# Substitutions across an antibody Fv interface with a sulfur carrier/thiazole synthase protein

The target is the bifunctional sulfur carrier protein/thiazole synthase protein from Salinivirga cyanobacteriivorans, possibly a single domain of it.

Target sequence: MIVNIKNITIFAEGKIKGANLKKTRRFTMKLQINHKEEQFEQNELTLYKLLEIKDLTFKRLLIRVNGKVINENEIGDTKLKDGDQLDIVRIISGG

Starting antibody Fv, with heavy chain (HC) and light chain (LC) each numbered sequentially: VH: QVQLQQSGAELVKPGASVKLSCKASGYTYVSKYFYWVKQRPGQGLEWIGEINLDDGNTNFNEKFKSKATLTVDKSSSTAYMQLSSLTSEDSAVYYCTRGRSATYWGQGTLVTVSA VL: DIQMTQSPASLSVSVGETVTITCRASENVFFGLAWYQQKQGKSPQLLVYAISTLADGVPSRFSGSGSGTQYSLKINSLQSEDFGSYYCQHNSEPPLTFGGGTKLEIK

Computed backbone of the complex, before any changes:
């Protein structure tokens, strides 16, 4: 069998054996969002930018970052750091 | 970091169609939306519509829904807008943006519709 | 659709003055309010987003404020490079409509 040094043949096994380290993207931030880990390529991320990525910028939201409620006028200036815990809940106005 | 390069000026006849392009480049990740803005000479900005780069879904200002067709090529990060059945009212500069916050703007494409 | 009513339509002022431009939305736009500057013959440029957050590189003499349906852009100590047109926009829900614009001219 001839192995091309430009191509990793480990994919033929269909398993990850450390040779899948062809990193075409770099994750620099991990967040806990509603108790679920998500990874992001940005090394700087504001709450507003996170909401834009998640397509939530036009929603009425209750947002907590590390337990602290974030008001609407703080969203653009709230910087996130690796490991932050976020709760993001849509609020239905009513009654 | 992110740059939006738009296609060149167009001079077209009434009733024709034109297809404008907007290519994004750079390594900064932004919102999945491209959107387009119309500005007639001496006038304000009109939001035309947007397209999601990932799934191709669109939203339009109702005024432009039958005028404009939006498409994307994800592999080249390029958005397209086709304007159909051109009239003099379509003579304008057309801008593309990337992201609903419109952080990045193209340089604009002048479309002139002349008999 | 949410309509954005911007005032004044034009304003003639001198360098060093303080300017306030207002924008009223027909409905609550929450944090989805932005301001743009457009100089003659150029593309618009983002100044303020999320009501009050300055875009990168925007001088601190610019400030945004407001809530609900009423919003303002303030320019303290106007500089010669600040003349041009200003637009508000909501990005709360499509269509992402702009205000009618304010042309800021040198007196």
């Amino acid at each position: 069998m001839i192995v091309n040094i430009k191509n990793i043949t480990i994919f033929a096994e269909g398993k990850i054996k450390g040779a899948n380290l062809k990193k075409t993207r770099r994750f620099t931030m991990k967040l806990q969002i509603n108790h679920k880990e998500e990874q992001f390529e940005q090394n700087e991320l504001t709450l507003y930018k996170l909401l834009e990525i998640k397509d939530l910028t036009f929603k009425r939201l209750l947002i907590r970052v590390n337990g602290k409620v974030i008001n609407e006028n703080e969203i653009g200036d709230t910087k996130l750091k690796d490991g932050d815990q976020l709760d993001i809940v849509r609020i239905i106005s009513g009654g | 970091q992110v740059q939006l390069q738009q296609s060149g000026a167009e001079l077209v006849k009434p009733g024709a169609s034109v297809k404008l392009s907007c290519k994004a480049s750079g390594y900064t990740y932004v919102s999945k939306y491209f959107y387009w803005v119309k500005q007639r000479p001496g006038q304000g900005l009109e939001w035309i519509g947007e397209i999601n780069l990932d799934d191709g879904n669109t939203n339009f200002n109702e005024k432009f829904k039958s005028k404009a067709t939006l498409t994307v090529d994800k592999s080249s990060s390029t958005a397209y807008m086709q304007l159909s059945s051109l009239t003099s009212e379509d003579s304008a500069v057309y801008y593309c943006t990337r992201g609903r916050s419109a952080t990045y703007w193209g340089q604009g494409t002048l479309v002139t519709v002349s008999a | 659709d949410i309509q954005m009513t911007q005032s004044p339509a034009s304003l003639s002022v001198s360098v060093g003055e303080t300017v306030t431009i207002t924008c009223r939305a027909s409905e609550n736009v929450f944090f989805g309010l932005a301001w743009y500057q457009q100089k003659q013959g150029k593309s618009p440029q983002l100044l303020v987003y999320a009501i009050s957050t300055l875009a990168d590189g925007v001088p601190s003499r610019f400030s945004g404020s407001g809530s609900g349906t009423q919003y303002s852009l303030k320019i303290n100590s106007l500089q010669s490079e600040d003349f041009g047109s200003y637009y508000c926009q909501h990005n709360s829900e499509p269509p992402l409509t702009f205000g009618g614009g304010t042309k800021l001219e040198i007196k």

All structures and binding effects described here are computed, not measured, and experiments might show something different.

## LC F30 and the heavy-chain loops

The first candidate carried two substitutions, HC S101→A and LC F30→E. It was predicted to bind about as well as the template, which stayed unchanged. In the template, HC S101 in CDR3 hydrogen-bonded to target E52, and LC F30 in CDR1 packed against target R60 and E72. The alanine lost that hydrogen bond and lay against target F58 instead. The glutamate formed a salt bridge with target R90, hydrogen-bonded to the backbone of R60 and packed on K59 and R60. The pose shifted, however, and HC R100 lost its packing on F58 while LC F31 lost Y48 and L51. The new acid-to-base pairing may have offset these losses.

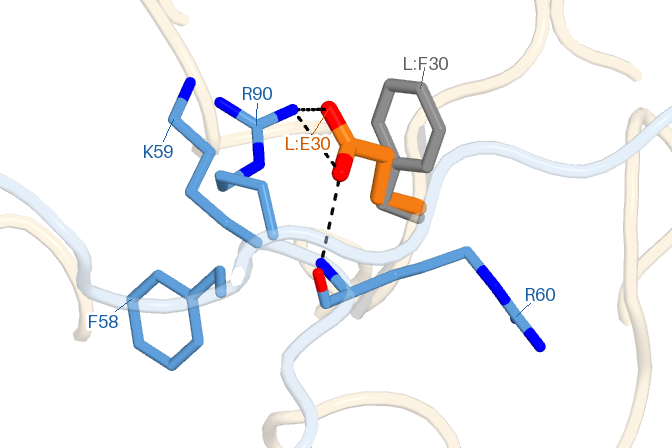
LC F30→E, with the old side chain in gray, the new one in orange and target residues F58, K59, R60 and R90 in blue. Here and below, any dashes link polar atoms that lie close in one sampled model; some don't hold up in repeat predictions, and the text doesn't count them.

The next candidate combined LC F30→Y with LC E93→Q. The pair was predicted to be harmless, with no real change from the template, which was kept. Tyrosine at LC 30 packed on target R60 and E72 just as phenylalanine had. At LC 93, in CDR3, both the glutamate and the glutamine only grazed target F58. Tyrosine keeps the aromatic ring, which probably explains why the contacts at LC 30 survived.

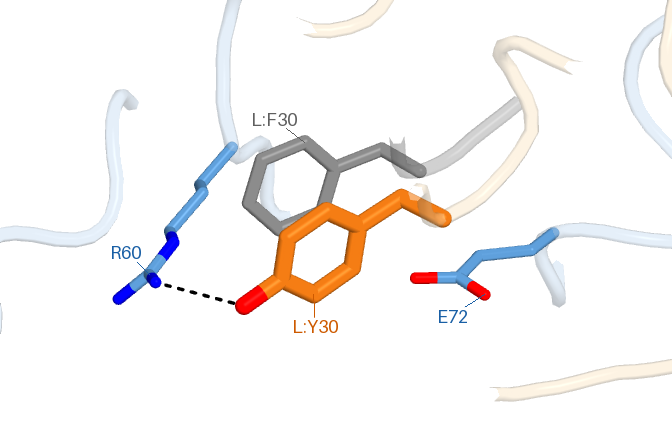
LC F30→Y beside target residues R60 and E72.

HC Y33→P was then tried together with LC F30→Y. This candidate was predicted to bind far worse, and the template was retained. HC Y33, in CDR1, had both packed on target D55 and hydrogen-bonded to it; with proline there, the model found no reliable placement for either changed residue. LC F30→Y had made no real difference in its earlier pairing, so suspicion falls on HC Y33→P. Proline has neither the ring nor the hydroxyl of tyrosine, a likely reason for the loss.

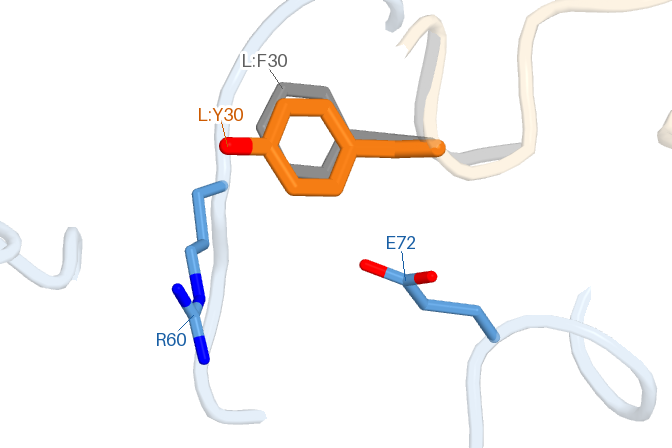
LC F30→Y laid onto the earlier design's pose, with target residues R60 and E72.

HC Y29→F and LC N91→H came next. By the model, this candidate was neither more nor less likely to bind, and the template did not change. HC Y29, in CDR1, had made only marginal contact with target Q42 and K49, and the phenylalanine made no lasting contact at all. LC N91, in CDR3, had lightly touched Y48, T57 and F58; the histidine gained a hydrogen bond to Y48. That gain brought no predicted benefit, and the contacts do not show why.

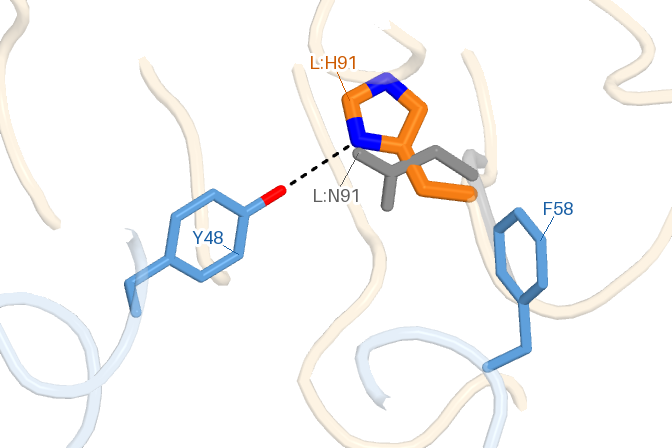
LC N91→H beside target residues Y48 and F58.

## HC R100 and target D55

The following candidate joined HC Y29→N to HC R100→Q. It was predicted to bind worse than the template, which was kept. HC R100, in CDR3, had formed a salt bridge with target D55 and packed on F58, while HC Y29 had contributed little. Neither new side chain could be placed with confidence. Glutamine is polar but uncharged, so it could not replace the salt bridge, which may account for much of the loss. The two substitutions were not separated, though.

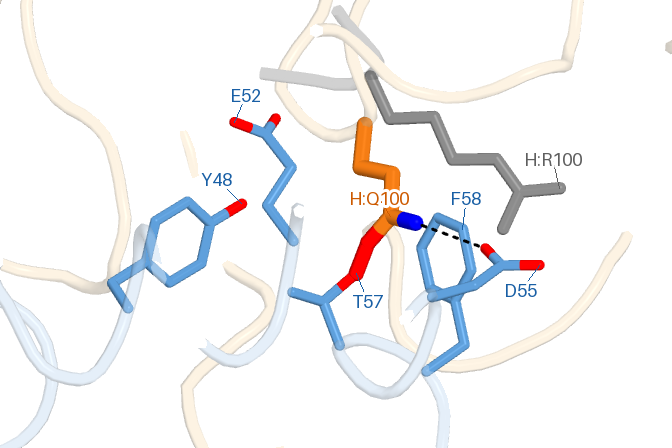
HC R100→Q among target residues Y48, E52, D55, T57 and F58.

HC R100→G and LC E93→P were then introduced together. The modelled interface deteriorated severely, and the template stood. Glycine has no side chain with which to hold target D55 or cover F58, so both of the arginine's roles were open to loss. LC E93 had only skimmed F58, but proline can restrict a loop's backbone, so its share of the harm cannot be excluded. The model gave no dependable position for either new residue.

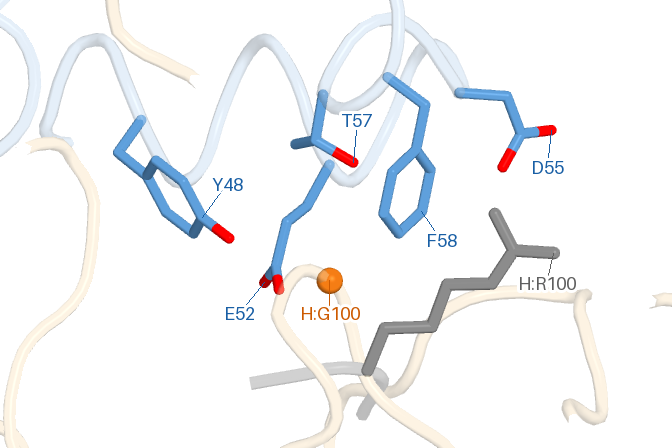
HC R100→G among target residues Y48, E52, D55, T57 and F58.

## CDR1 and CDR2 around target K49, Y48 and D77

HC V30→F was paired with LC T53→K. The combination was expected to hurt binding, and the template was left as it was. HC V30, in CDR1, had only brushed target K49. LC T53, in CDR2, had packed on G76 and hydrogen-bonded to D77. Both replacements are much larger than the residues they displaced, so crowding is possible, but neither could be placed reliably. Lysine's charge is opposite to that of D77, so charge alone does not explain the result.

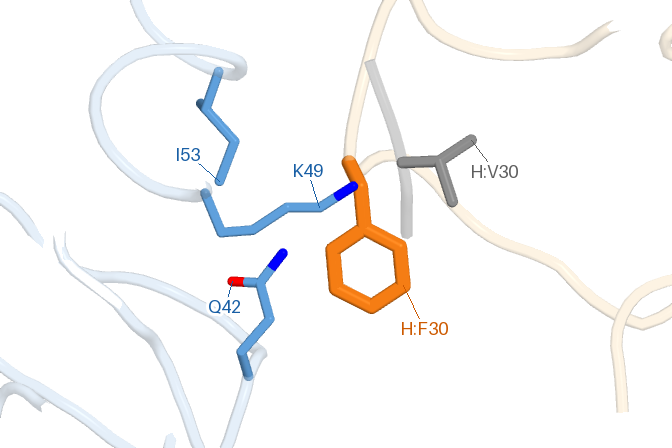
HC V30→F laid onto the earlier design's pose, with target residues Q42, K49 and I53.

Another candidate carried HC S101→K and LC F31→M. It was less likely to bind, by the model, and was not carried forward. LC F31, in CDR1, had been the broadest light-chain contact, packing on target Y48, L51, T57, E72 and I75. HC S101 had hydrogen-bonded to E52. Methionine is hydrophobic but has no aromatic ring, which may have weakened the packing at LC 31. The long lysine at HC 101 may also have been at fault, and no confident placement emerged for either residue.

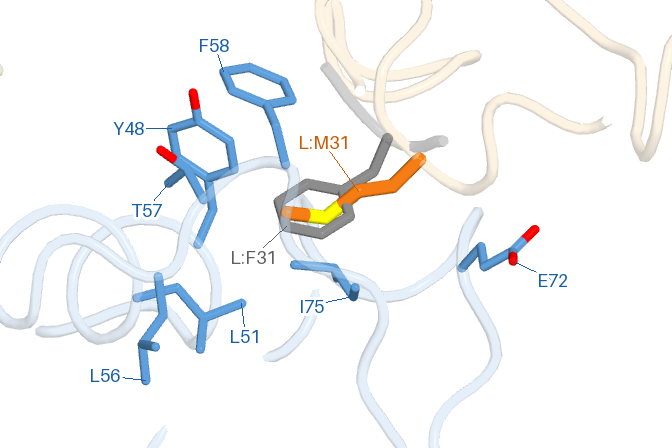
LC F31→M among target residues Y48, L51, L56, T57, F58, E72 and I75.

LC F31→L and LC S92→I were tested together. This candidate was predicted to bind worse, so the template remained in place. Leucine, like methionine, is hydrophobic but not aromatic, and once more the model could not settle the new side chain against the target. LC S92, in CDR3, had scarcely met target F58, so it had little contact to lose. The likelier cause is the missing ring at LC 31, although isoleucine's added bulk at LC 92 was never tested alone.

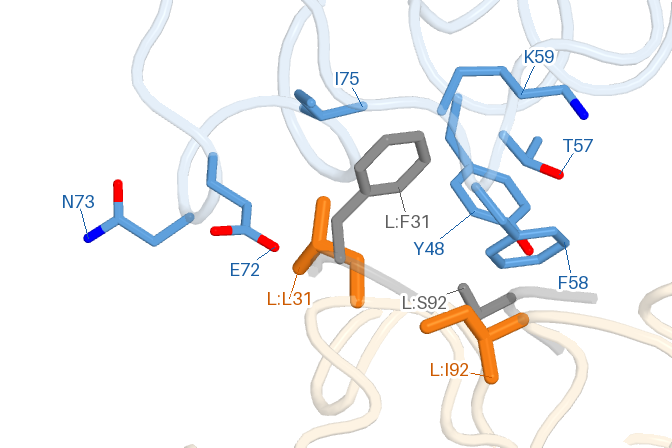
LC F31→L and LC S92→I among target residues Y48, T57, F58, K59, E72, N73 and I75.

LC F30→D and LC N91→L followed. The pair was predicted to be harmful, and the template was again retained. Aspartate replaced the ring that had packed on target R60 and E72, and leucine replaced an asparagine that had lightly touched Y48, T57 and F58. Neither was placed with confidence. An acid at LC 30 is not enough to explain the drop, because glutamate there had held level in a shifted pose. The contacts leave the cause open.

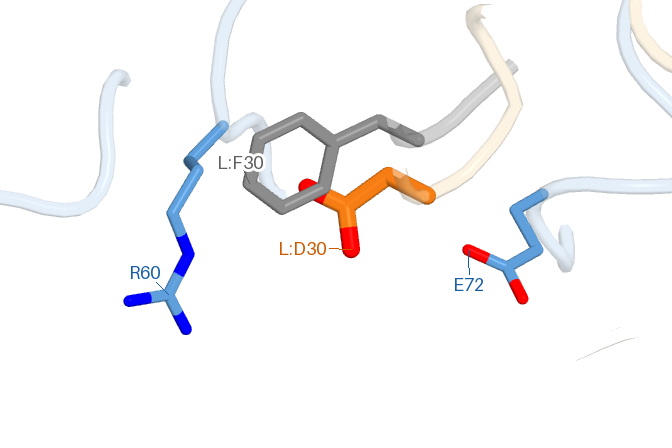
LC F30→D beside target residues R60 and E72.

## HC T30 and HC E103 beside target K49 and E52

HC V30→T was combined with LC E93→Q. This candidate was predicted to bind better, and both substitutions were carried into a new template. Where HC V30 had only grazed target K49, the threonine packed on E52 and formed a backbone-to-backbone hydrogen bond with I53. Threonine is close to valine in size but polar, which may suit a site beside a charged residue. LC Q93 made no steady contact. The same glutamine had been neutral in its earlier pairing, which points towards HC V30→T without proving it.

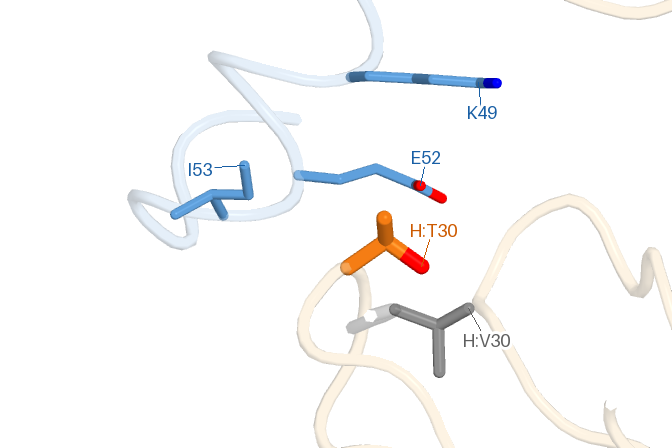
HC V30→T beside target residues K49, E52 and I53.

HC T103→E and LC L96→M were added to that template. The modelled interface improved again, and both were kept. HC T103, in CDR3, had made no steady contact, whereas the glutamate formed a salt bridge with target K49. It also sat near E52, where like charges may exact a cost, and HC T30 no longer packed on E52. LC M96, in CDR3, packed on F58 as the leucine had. The new salt bridge is a plausible source of the gain, but the two substitutions were not separated.

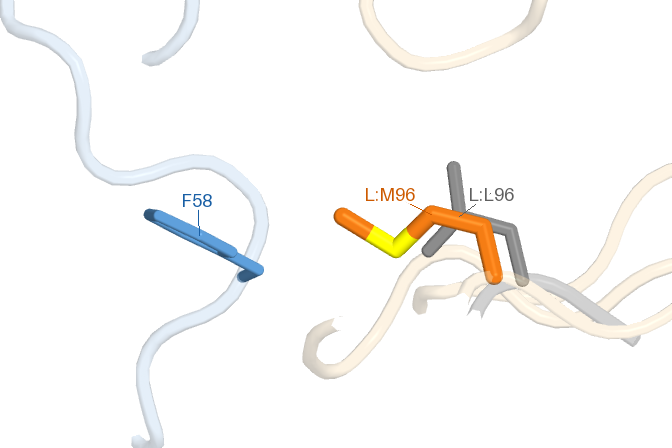
LC L96→M against target residue F58.

## The surface around target Y48, I53 and F58

HC D54→N and LC Y49→N were tried next. They were predicted to be very harmful together, and the template was kept. HC D54, in CDR2, had made no steady contact with the target. LC Y49, a framework residue, had packed on target Y48. Asparagine is smaller and has no aromatic ring, so loss of that packing is a reasonable explanation. Neither asparagine was confidently placed, and the contribution of HC D54→N remains unknown.

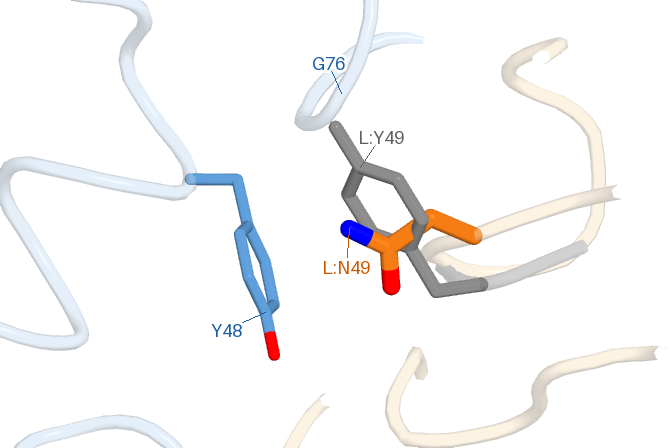
LC Y49→N beside target residues Y48 and G76.

HC L53→P and LC N91→F formed the next candidate. It was predicted to bind far worse than the template, which did not change. Yet the phenylalanine packed on target Y48, where the asparagine had made only slight contact. HC 53, in CDR2, had no steady target contact with either leucine or proline. The listed contacts therefore do not explain the loss; proline's restriction of the HC backbone is one possibility.

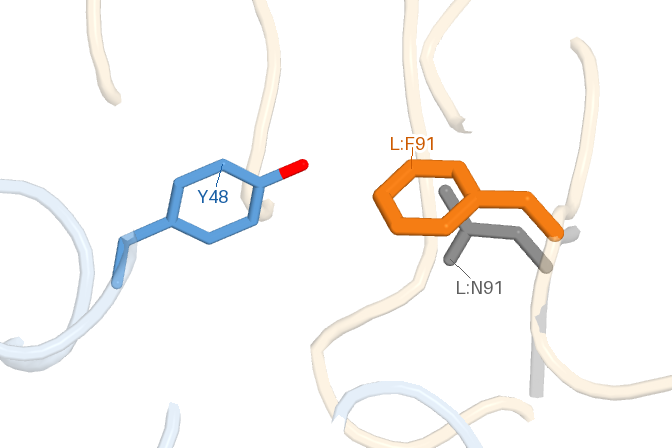
LC N91→F against target residue Y48.

HC K32→Y was paired with LC M96→F. By the model, binding became far less likely, and neither substitution was adopted. HC K32, in CDR1, had used its side chain to hydrogen-bond to the backbone of target I53, while LC M96 had packed on F58. No trustworthy placement was found for either aromatic replacement. Tyrosine is shorter than lysine and uncharged, so it may not have replaced that hydrogen bond, but the bulkier ring at LC 96 could equally have contributed.

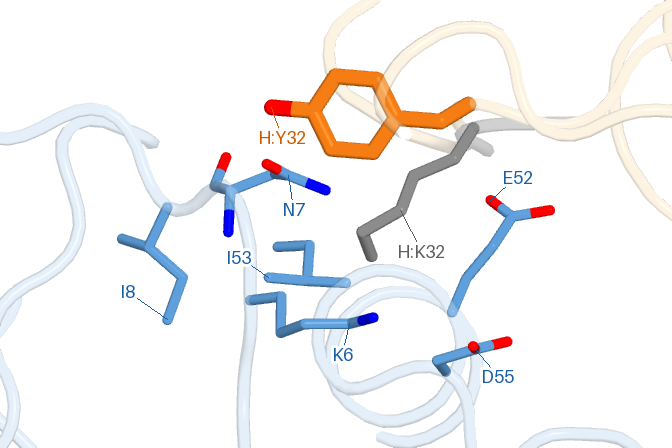
HC K32→Y laid onto the earlier design's pose, with target residues K6, N7, I8, E52, I53 and D55.

LC N91→F returned, this time with LC P94→N. The pair was predicted to help greatly, and both substitutions entered the template. The phenylalanine again packed on target Y48, and LC N94, also in CDR3, packed on F58 as the proline had. Added aromatic contact with Y48 may explain part of the gain. This result also makes LC N91→F an unlikely sole cause of the earlier loss beside HC L53→P. How much LC P94→N contributed is unresolved.

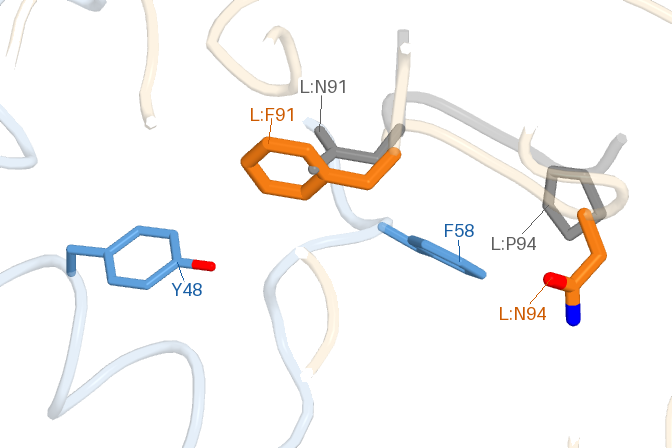
LC N91→F and LC P94→N beside target residues Y48 and F58.

HC Y33→N and HC R100→N were then combined. The modelled interface deteriorated sharply, and the template was retained. HC N33 lost both contacts with target D55. HC N100 kept its backbone hydrogen bond to E52 and its packing on F58, and it gained packing on E52 and a hydrogen bond to T57, but the salt bridge with D55 was gone. HC T30 also lost its backbone pairing with I53, and LC A50 its packing on Y48. Losing both side-chain holds on D55 probably outweighed the gains.

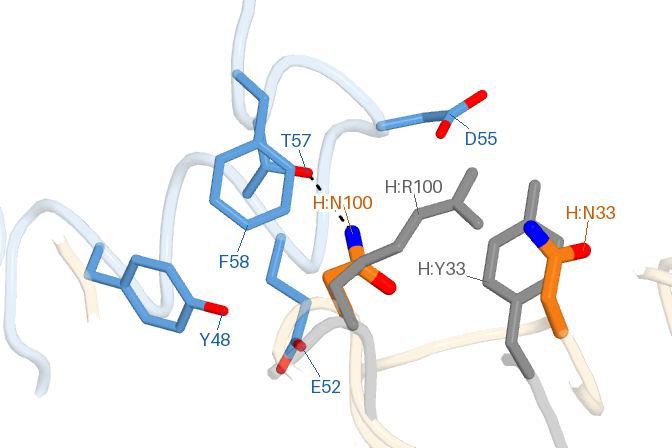
HC R100→N and HC Y33→N among target residues Y48, E52, D55, T57 and F58.

The best design overall was thus the template carrying HC V30→T and T103→E with LC N91→F, E93→Q, P94→N and L96→M. It was predicted to bind far better than the starting antibody.

Final antibody Fv: VH: QVQLQQSGAELVKPGASVKLSCKASGYTYTSKYFYWVKQRPGQGLEWIGEINLDDGNTNFNEKFKSKATLTVDKSSSTAYMQLSSLTSEDSAVYYCTRGRSAEYWGQGTLVTVSA VL: DIQMTQSPASLSVSVGETVTITCRASENVFFGLAWYQQKQGKSPQLLVYAISTLADGVPSRFSGSGSGTQYSLKINSLQSEDFGSYYCQHFSQNPMTFGGGTKLEIK

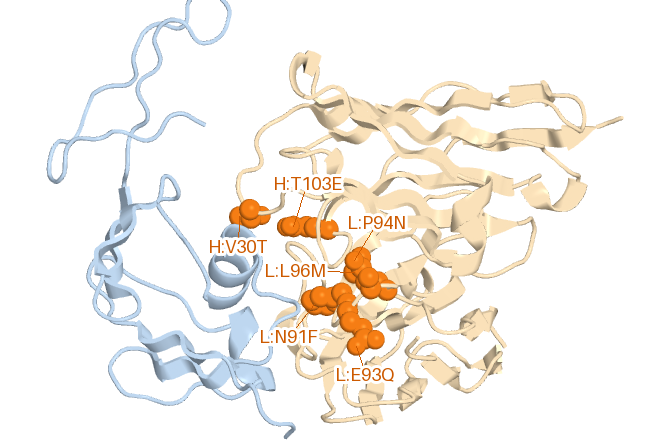
The whole final complex, with the target in pale blue, the binder in pale orange and the side chains that differ from the start as orange spheres.

## What this target wants from a binder

The predictions favor a firm hold on target D55, with a positively charged side chain at HC 100 and a tyrosine at HC 33. Every candidate that replaced either residue was predicted to bind worse, though always with a second substitution present.

They also favor aromatic side chains around target Y48. LC F31 spans several target residues, and both leucine and methionine there accompanied losses. LC Y49 and LC F91 add further rings, although the benefit of LC F91 appeared only alongside LC P94→N. LC 30 was more permissive: tyrosine and, in a shifted pose, glutamate held level, while aspartate appeared in a poorer pair.

Near target K49, an acid at HC 103 looks useful despite the proximity of E52. At HC 30, a small polar threonine is favored over phenylalanine. Against target F58, methionine at LC 96 is the safer choice, since phenylalanine there came with a large predicted loss. HC K32 also merits keeping for its hydrogen bond to I53. At HC 101, alanine was tolerated but lysine accompanied a loss.

Finally, the predictions advise against proline at HC 33, HC 53 and LC 93. Each appeared in a candidate with a severe predicted loss, though none was tested alone.